# Mutating a Nanobody Against a DUF7674 Protein

The target was a DUF7674 domain-containing protein from *Sphingobacterium*. Its modelled binding site was a mostly helical surface that mixed charged, polar and hydrophobic side chains.

Target sequence: MDETKRWDTVQSTEFVVSVIPELYLKLKRPELKNKITQILQVIIEFTQGMVYAKEWHRLHWTMQVMGYTYNRGNLEVKSKIKKIFIAAFKDFKNICSPNEWILIEKKLPFVLLKEHKSMQIN

Starting nanobody (VHH) sequence: EVQLLESGGGEVQPGGSLRLSCAASGFTFSESAMHWYRQAPGKQREWVSTILKEGQTIYASSVKGRFTISRDNAKNTLYLQMSSLRAEDTAVYYCAKFTYGVSRPRLYEYWGQGTLVTVKP

Structure prediction before any mutation:
Amino acid sequence: MDETKRWDTVQSTEFVVSVIPELYLKLKRPELKNKITQILQVIIEFTQGMVYAKEWHRLHWTMQVMGYTYNRGNLEVKSKIKKIFIAAFKDFKNICSPNEWILIEKKLPFVLLKEHKSMQIN
Amino acid sequence: EVQLLESGGGEVQPGGSLRLSCAASGFTFSESAMHWYRQAPGKQREWVSTILKEGQTIYASSVKGRFTISRDNAKNTLYLQMSSLRAEDTAVYYCAKFTYGVSRPRLYEYWGQGTLVTVKP
Repeated sequence: MDETKRWDTVQSTEFVVSVIPELYLKLKRPELKNKITQILQVIIEFTQGMVYAKEWHRLHWTMQVMGYTYNRGNLEVKSKIKKIFIAAFKDFKNICSPNEWILIEKKLPFVLLKEHKSMQIN
Repeated sequence: EVQLLESGGGEVQPGGSLRLSCAASGFTFSESAMHWYRQAPGKQREWVSTILKEGQTIYASSVKGRFTISRDNAKNTLYLQMSSLRAEDTAVYYCAKFTYGVSRPRLYEYWGQGTLVTVKP
């Protein structure tokens, strides 16, 4: 896909809030506009909350949305999702049981799982 | 043209119940996620609940267990059944639909005019 047709930070954020309405007010703040690192940190906190509360259906939906956003995103969006959101998976593992993580991992979108495993090797 | 019209607001005593309705037109209602939001005087609008096209429901923690979102696709109508109402639930309630444009990737927001719910002693 032509890079000019891929989603920038604003477009990616607007997609996320269109399908995860819980994040609309948390992400559509003027001080977060175009601040992809801070936006991803809010999404990480939301995701951690779902792991902690064992809200598996919402967690899996969030992972699907982030995988789709990764695929549609431009180079900066992809890089930041990898370096920030996927890198946070170790923190998600630390707040659930090993068996729970196995079940989460089985349902990860392929693109997120692939990037996560590549980061574990080095 | 997307149109959303809320109704069913009014005054109610604490612990009481109300049922809000949102009549929808101008889009394929059954294919859309639908949302309720509210805005109390002097506060920012806040998300209340969502129902997905498949019927899955999601609630803000402040209303979970007290409010029930539902939809009737045959009547193009969204509902919010509110029970165990508290003073903190006093707000203008809005139904909303968001669309992400394919040809122009951006969020399109559609809101009703709102219906007032007042919880009084």

All structures and binding outcomes described here were computed, and none was measured. Numbering is sequential along each chain and follows no antibody scheme. Each variant was made from the working design, the best so far, which at first was the starting nanobody. That nanobody had no reliable placement on the target.

## Design 1: F98V

F98V shrank an aromatic residue in CDR3, the binder's third hypervariable loop, whose contacts were unknown. The predicted verdict was an impaired binder. The variant could not be placed reliably either, so the loss had no structural explanation.

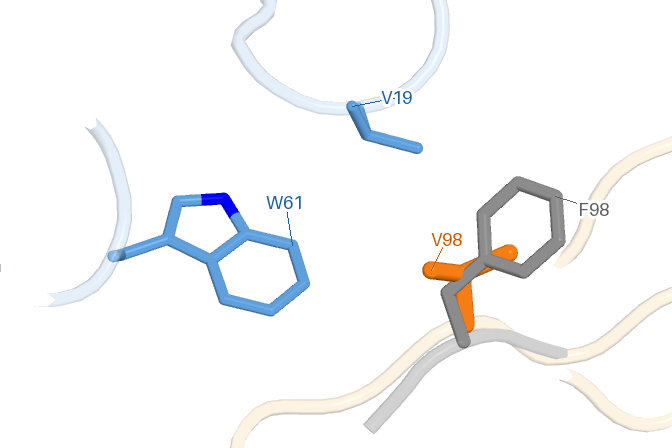
F98V is shown near target V19 and W61, with the old binder overlaid on the new pose, the old side chain gray, the new one orange and target residues blue. Only one of the repeated predictions is pictured each time, with dashes for its possible hydrogen bonds; the text follows the consensus of the predictions, so the two can differ.

## Design 2: E54G

E54G removed an acidic CDR2 side chain with no established partner. Against the working design, it likely lost on binding. Its placement remained uncertain, although glycine may have made the loop too flexible.

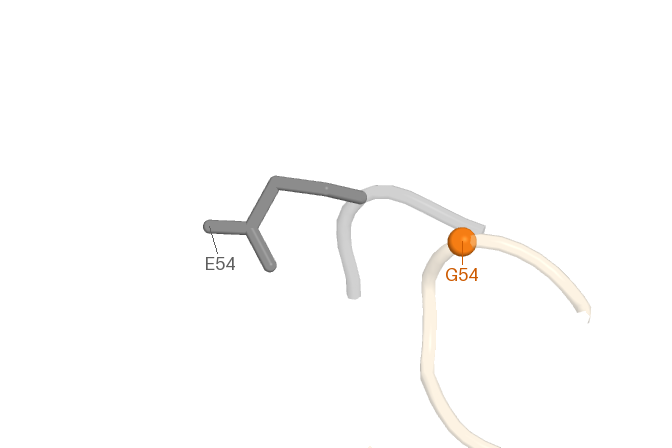
E54G is shown with no target residue close enough to draw.

## Design 3: I58D and E109Q

I58D added a charge in CDR2, and E109Q removed one in CDR3. Neither original residue had assignable contacts. Versus the working design, the pair was predicted to bind worse. No dependable interface emerged, and the two effects could not be separated.

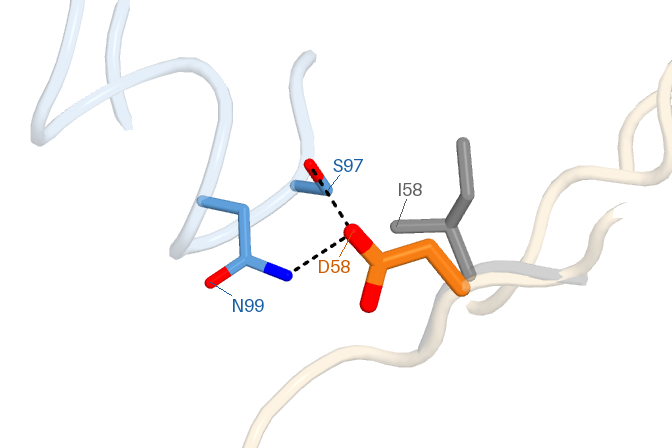
I58D is shown near target S97 and N99, with the old binder overlaid on the new pose.

## Design 4: P105K

P105K replaced a CDR3 proline whose partners were unknown. The variant was expected to bind the target more loosely. It too lacked a trustworthy pose, but losing proline's backbone restraint may have been costly.

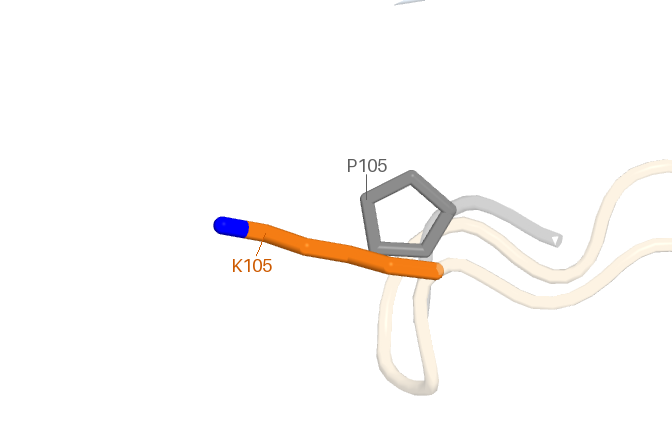
P105K is shown with the old binder overlaid on the new pose and no target residue nearby.

## Design 5: I58E

I58E exchanged the CDR2 isoleucine, still without defined contacts, for glutamate. The computed verdict was an improved binder, and it became the working design.

Binder E58 hydrogen-bonded to target H57 and lay against target R58. An acid plausibly suited this basic patch. Glutamate also reaches farther than the aspartate of design 3, though the second mutation there clouded the comparison.

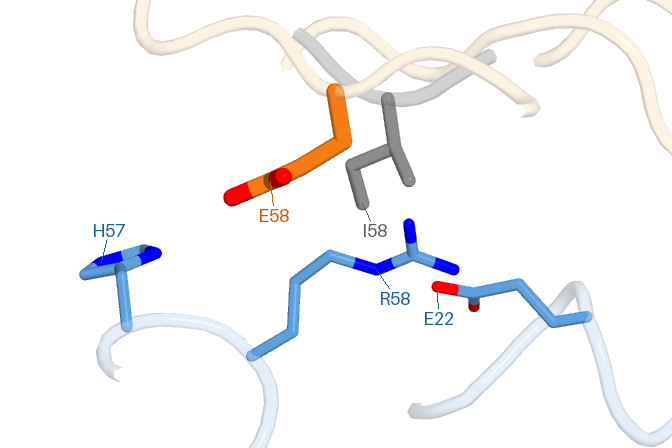
I58E is shown with target E22, H57 and R58.

## Design 6: F98V and L107W

F98V and L107W both altered CDR3. Binder F98 had rested on target Y24, while L107 had touched target E14, S18, Y24 and K28 and made a backbone hydrogen bond to E14. Against the working design, the pair likely lost heavily on binding. The pose became unreliable. Tryptophan may have crowded the helix, but either mutation could have been responsible.

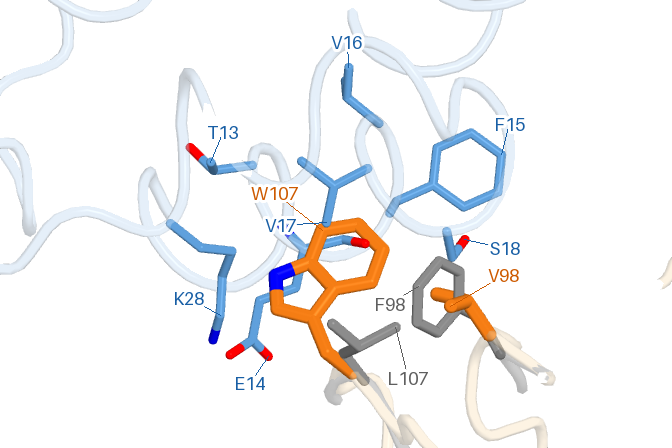
L107W and F98V are overlaid on the earlier pose, beside target T13 through S18 and K28.

## Design 7: F98V

F98V alone removed the ring that had rested on target Y24. Versus the working design, it was predicted to bind far worse. No reliable pose remained, suggesting that the aromatic contact mattered in this background. L107W was therefore not needed to explain the previous loss.

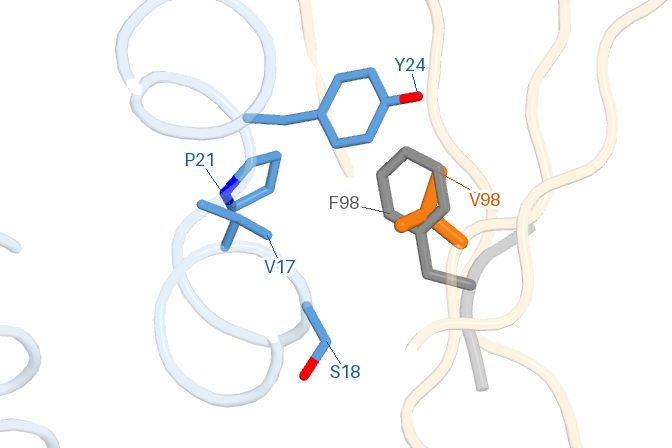
F98V is shown with target V17, S18, P21 and Y24.

## Design 8: G101D

G101D replaced a CDR3 glycine that had no persistent target contact. The variant was modelled to bind more tightly, and the working design now carried I58E and G101D.

D101 made no lasting contact either. Elsewhere, binder T50 gained packing against target P21, while binder L107 lost contact with target Y24 and K28. The benefit may have come indirectly, through loop shape or charge.

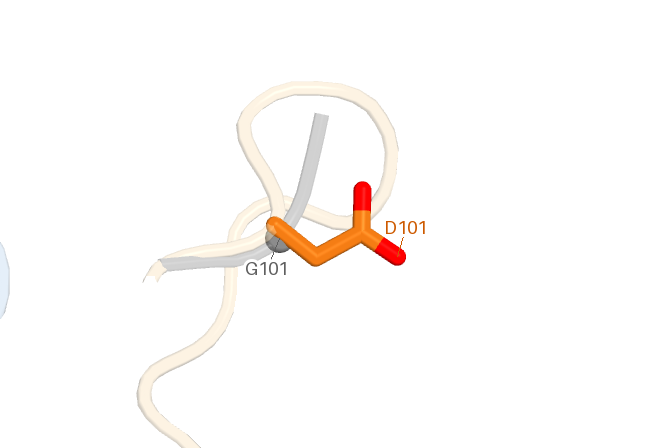
G101D is shown with no target residue within drawing distance.

## Design 9: T50R

T50R put a long, charged side chain in CDR2, where threonine had touched target P21. The predicted verdict was a severely impaired binder. The variant had no dependable placement, perhaps because arginine was too large and polar for a close contact with proline.

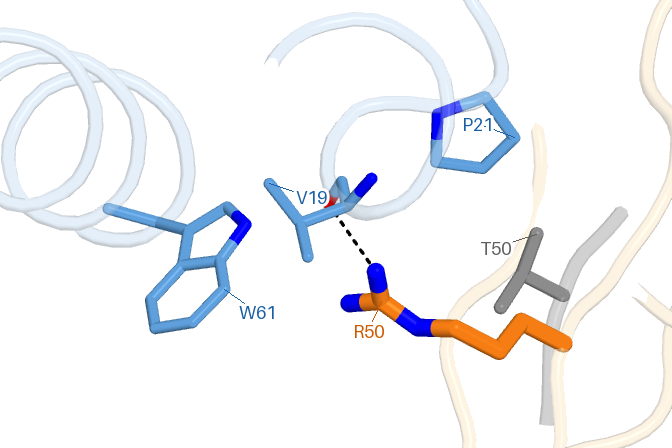
T50R is shown with target V19, P21 and W61.

## Design 10: Q56Y and L107D

Q56Y changed a CDR2 residue with no consistent partner, and L107D replaced the leucine lying on target E14 and S18. Against the working design, the pair likely lost on binding by a wide margin. The interface became uncertain. Repulsion between binder D107 and target E14 was plausible, but Q56Y could have contributed.

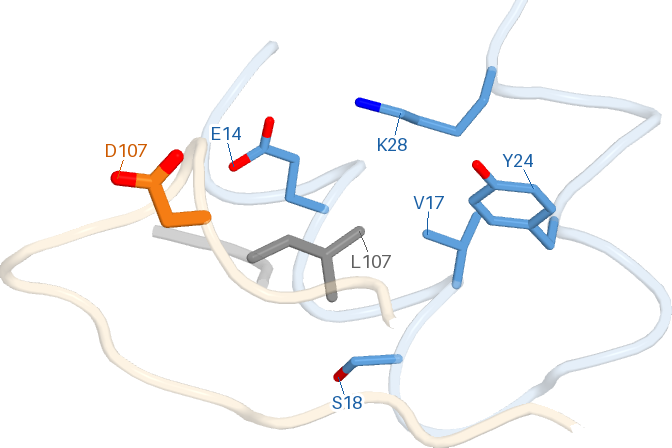
L107D is overlaid on the earlier pose, beside target E14, V17, S18, Y24 and K28.

## Design 11: F98V

F98V was made with D101 present, where the ring touched target S18 and Y24. Versus the working design, it was computed to bind worse.

Valine only grazed those residues. Binder L107 regained target K28, but binder H35 and Y37 lost their contacts with target P21, including a hydrogen bond from Y37. The smaller side chain apparently unsettled neighbouring packing.

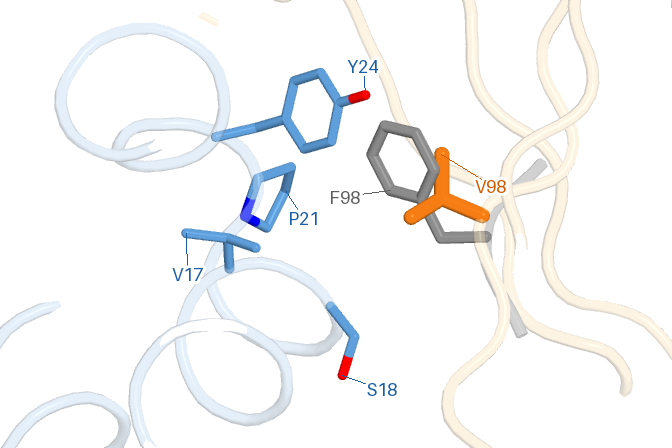
F98V is shown beside target V17, S18, P21 and Y24.

## Design 12: L107N

L107N substituted a polar amide for the leucine against target E14 and S18. The variant was expected to bind much more loosely. It could not be positioned with confidence. Because asparagine is uncharged and roughly leucine's size, the result suggested a need for nonpolar packing here.

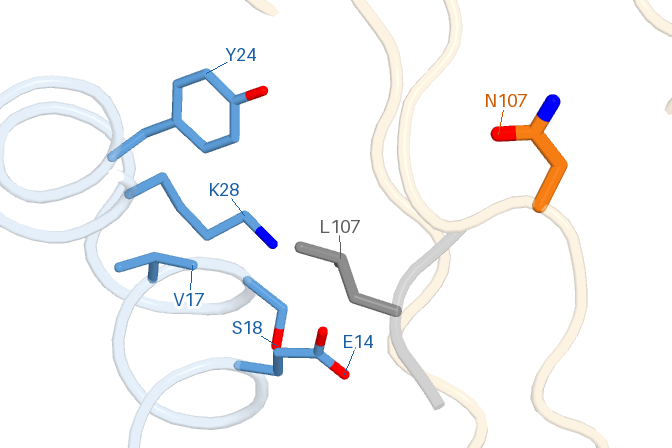
L107N is overlaid on the earlier pose, near target E14, V17, S18, Y24 and K28.

## Design 13: F98W

F98W enlarged the ring that contacted target S18 and Y24. The modelled verdict was an impaired binder. Tryptophan kept both contacts, but binder Y37 lost its packing against target P21, and binder E58 lost its hydrogen bond to target H57. The extra bulk may have shifted the binder.

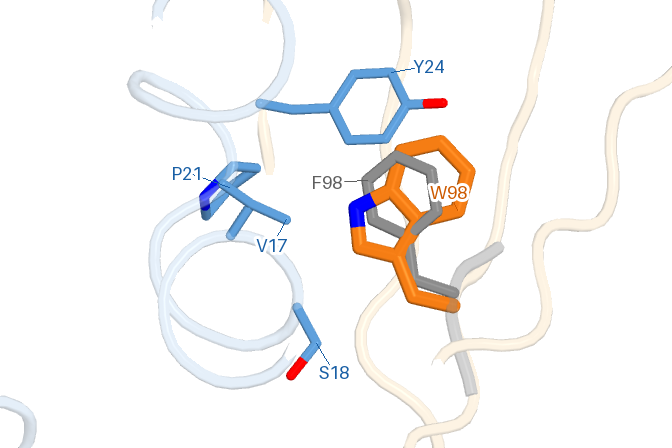
F98W is shown with target V17, S18, P21 and Y24.

## Design 14: Y100F and L107P

Y100F removed a CDR3 hydroxyl, and L107P replaced the leucine on target E14 and S18. Binder Y100 had contacted target W7, E14, F15 and S18 and hydrogen-bonded to the backbone of target Q11. Against the working design, the pair likely lost badly on binding.

No credible pose remained. Proline lacks an amide hydrogen and may have disrupted the backbone bond to target E14, although neither mutation was tested alone.

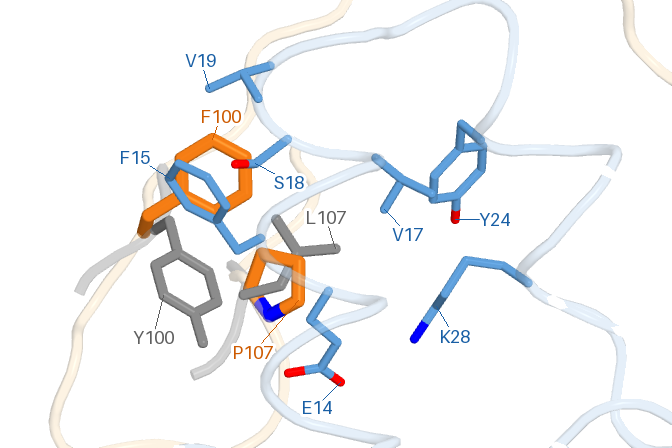
Y100F and L107P are overlaid on the earlier pose, near target residues including E14, F15, S18 and Y24.

## Design 15: E58I and F98V

E58I restored isoleucine where glutamate had engaged target H57 and R58, and F98V removed the ring on target S18 and Y24. Versus the working design, the pair was predicted to bind better, and both mutations were carried forward.

Binder I58 lay against target P21 and R58, while V98 reached target S18 and Y24. Binder Y37 moved from target P21 to Y24, binder L107 regained target K28, and binder Y100 lost target S18. Only E58I separated this variant from design 11, so isoleucine's nonpolar contact with P21 may have seated the binder in a way that suited valine.

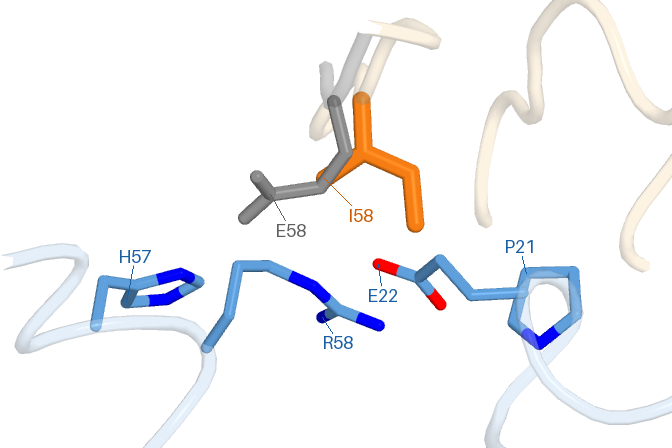
E58I is shown with target P21, E22, H57 and R58.

## Design 16: Y100F and L107I

Y100F altered the tyrosine touching target W7, Q11, E14 and F15, while L107I reshaped the leucine on target E14, S18 and K28. The variant was expected to bind about as tightly as the working design, which was retained.

Binder F100 lost the hydrogen bond to target Q11 but packed against the same residues. Binder I107 lost target K28 but kept its other contacts, including the backbone bond. Preserving the ring and the aliphatic bulk apparently sufficed.

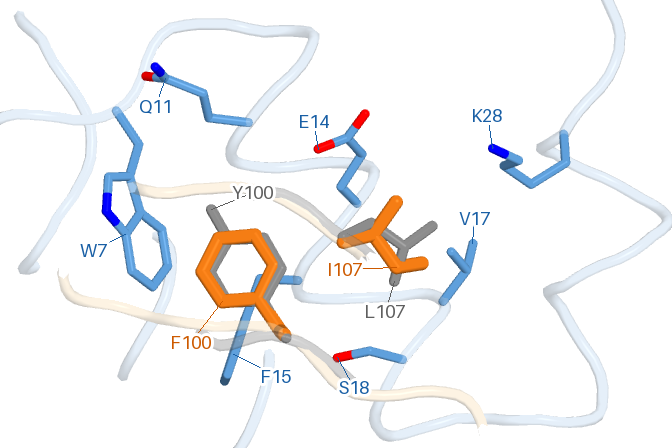
Y100F and L107I are shown with target W7, Q11, E14, F15, V17, S18 and K28.

## What the target wants from a binder

Design 15 ranked best overall, with predicted binding far better than the start, from which it differed by F98V and G101D.

Final sequence: EVQLLESGGGEVQPGGSLRLSCAASGFTFSESAMHWYRQAPGKQREWVSTILKEGQTIYASSVKGRFTISRDNAKNTLYLQMSSLRAEDTAVYYCAKVTYDVSRPRLYEYWGQGTLVTVKP

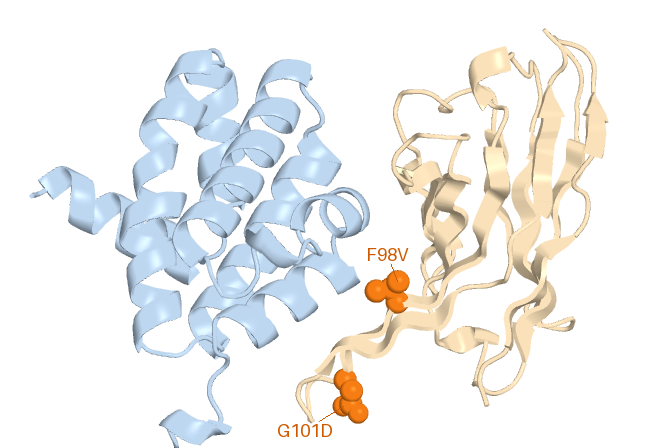
The final complex is shown with the target pale blue, the binder pale orange and side chains that differ from the start as orange spheres.

CDR3 carried much of the modelled interface. Binder Y100 and P105 covered the region around target W7 and Q11, binder L107 held target E14, and binder E109 formed a hydrogen bond to target Y24 and a salt bridge with target K28. Binder H35, W47, T50 and I58 surrounded target P21, while framework residues Y37, R45 and W111 covered the patch formed by target Y24 and L25.

In the binder, the predictions favored an aromatic ring at 100, leucine or isoleucine at 107, threonine over arginine at 50, and aspartate over glycine at 101, despite its lack of steady contact. Positions 58 and 98 were best chosen together: with E58, phenylalanine outranked both valine and tryptophan, but I58 with V98 ranked highest when D101 was present. The predictions disfavored asparagine at 107 and, less conclusively, aspartate, proline or tryptophan there, which were tried only alongside other mutations. In the starting background, they also disfavored glycine at 54 and lysine at 105.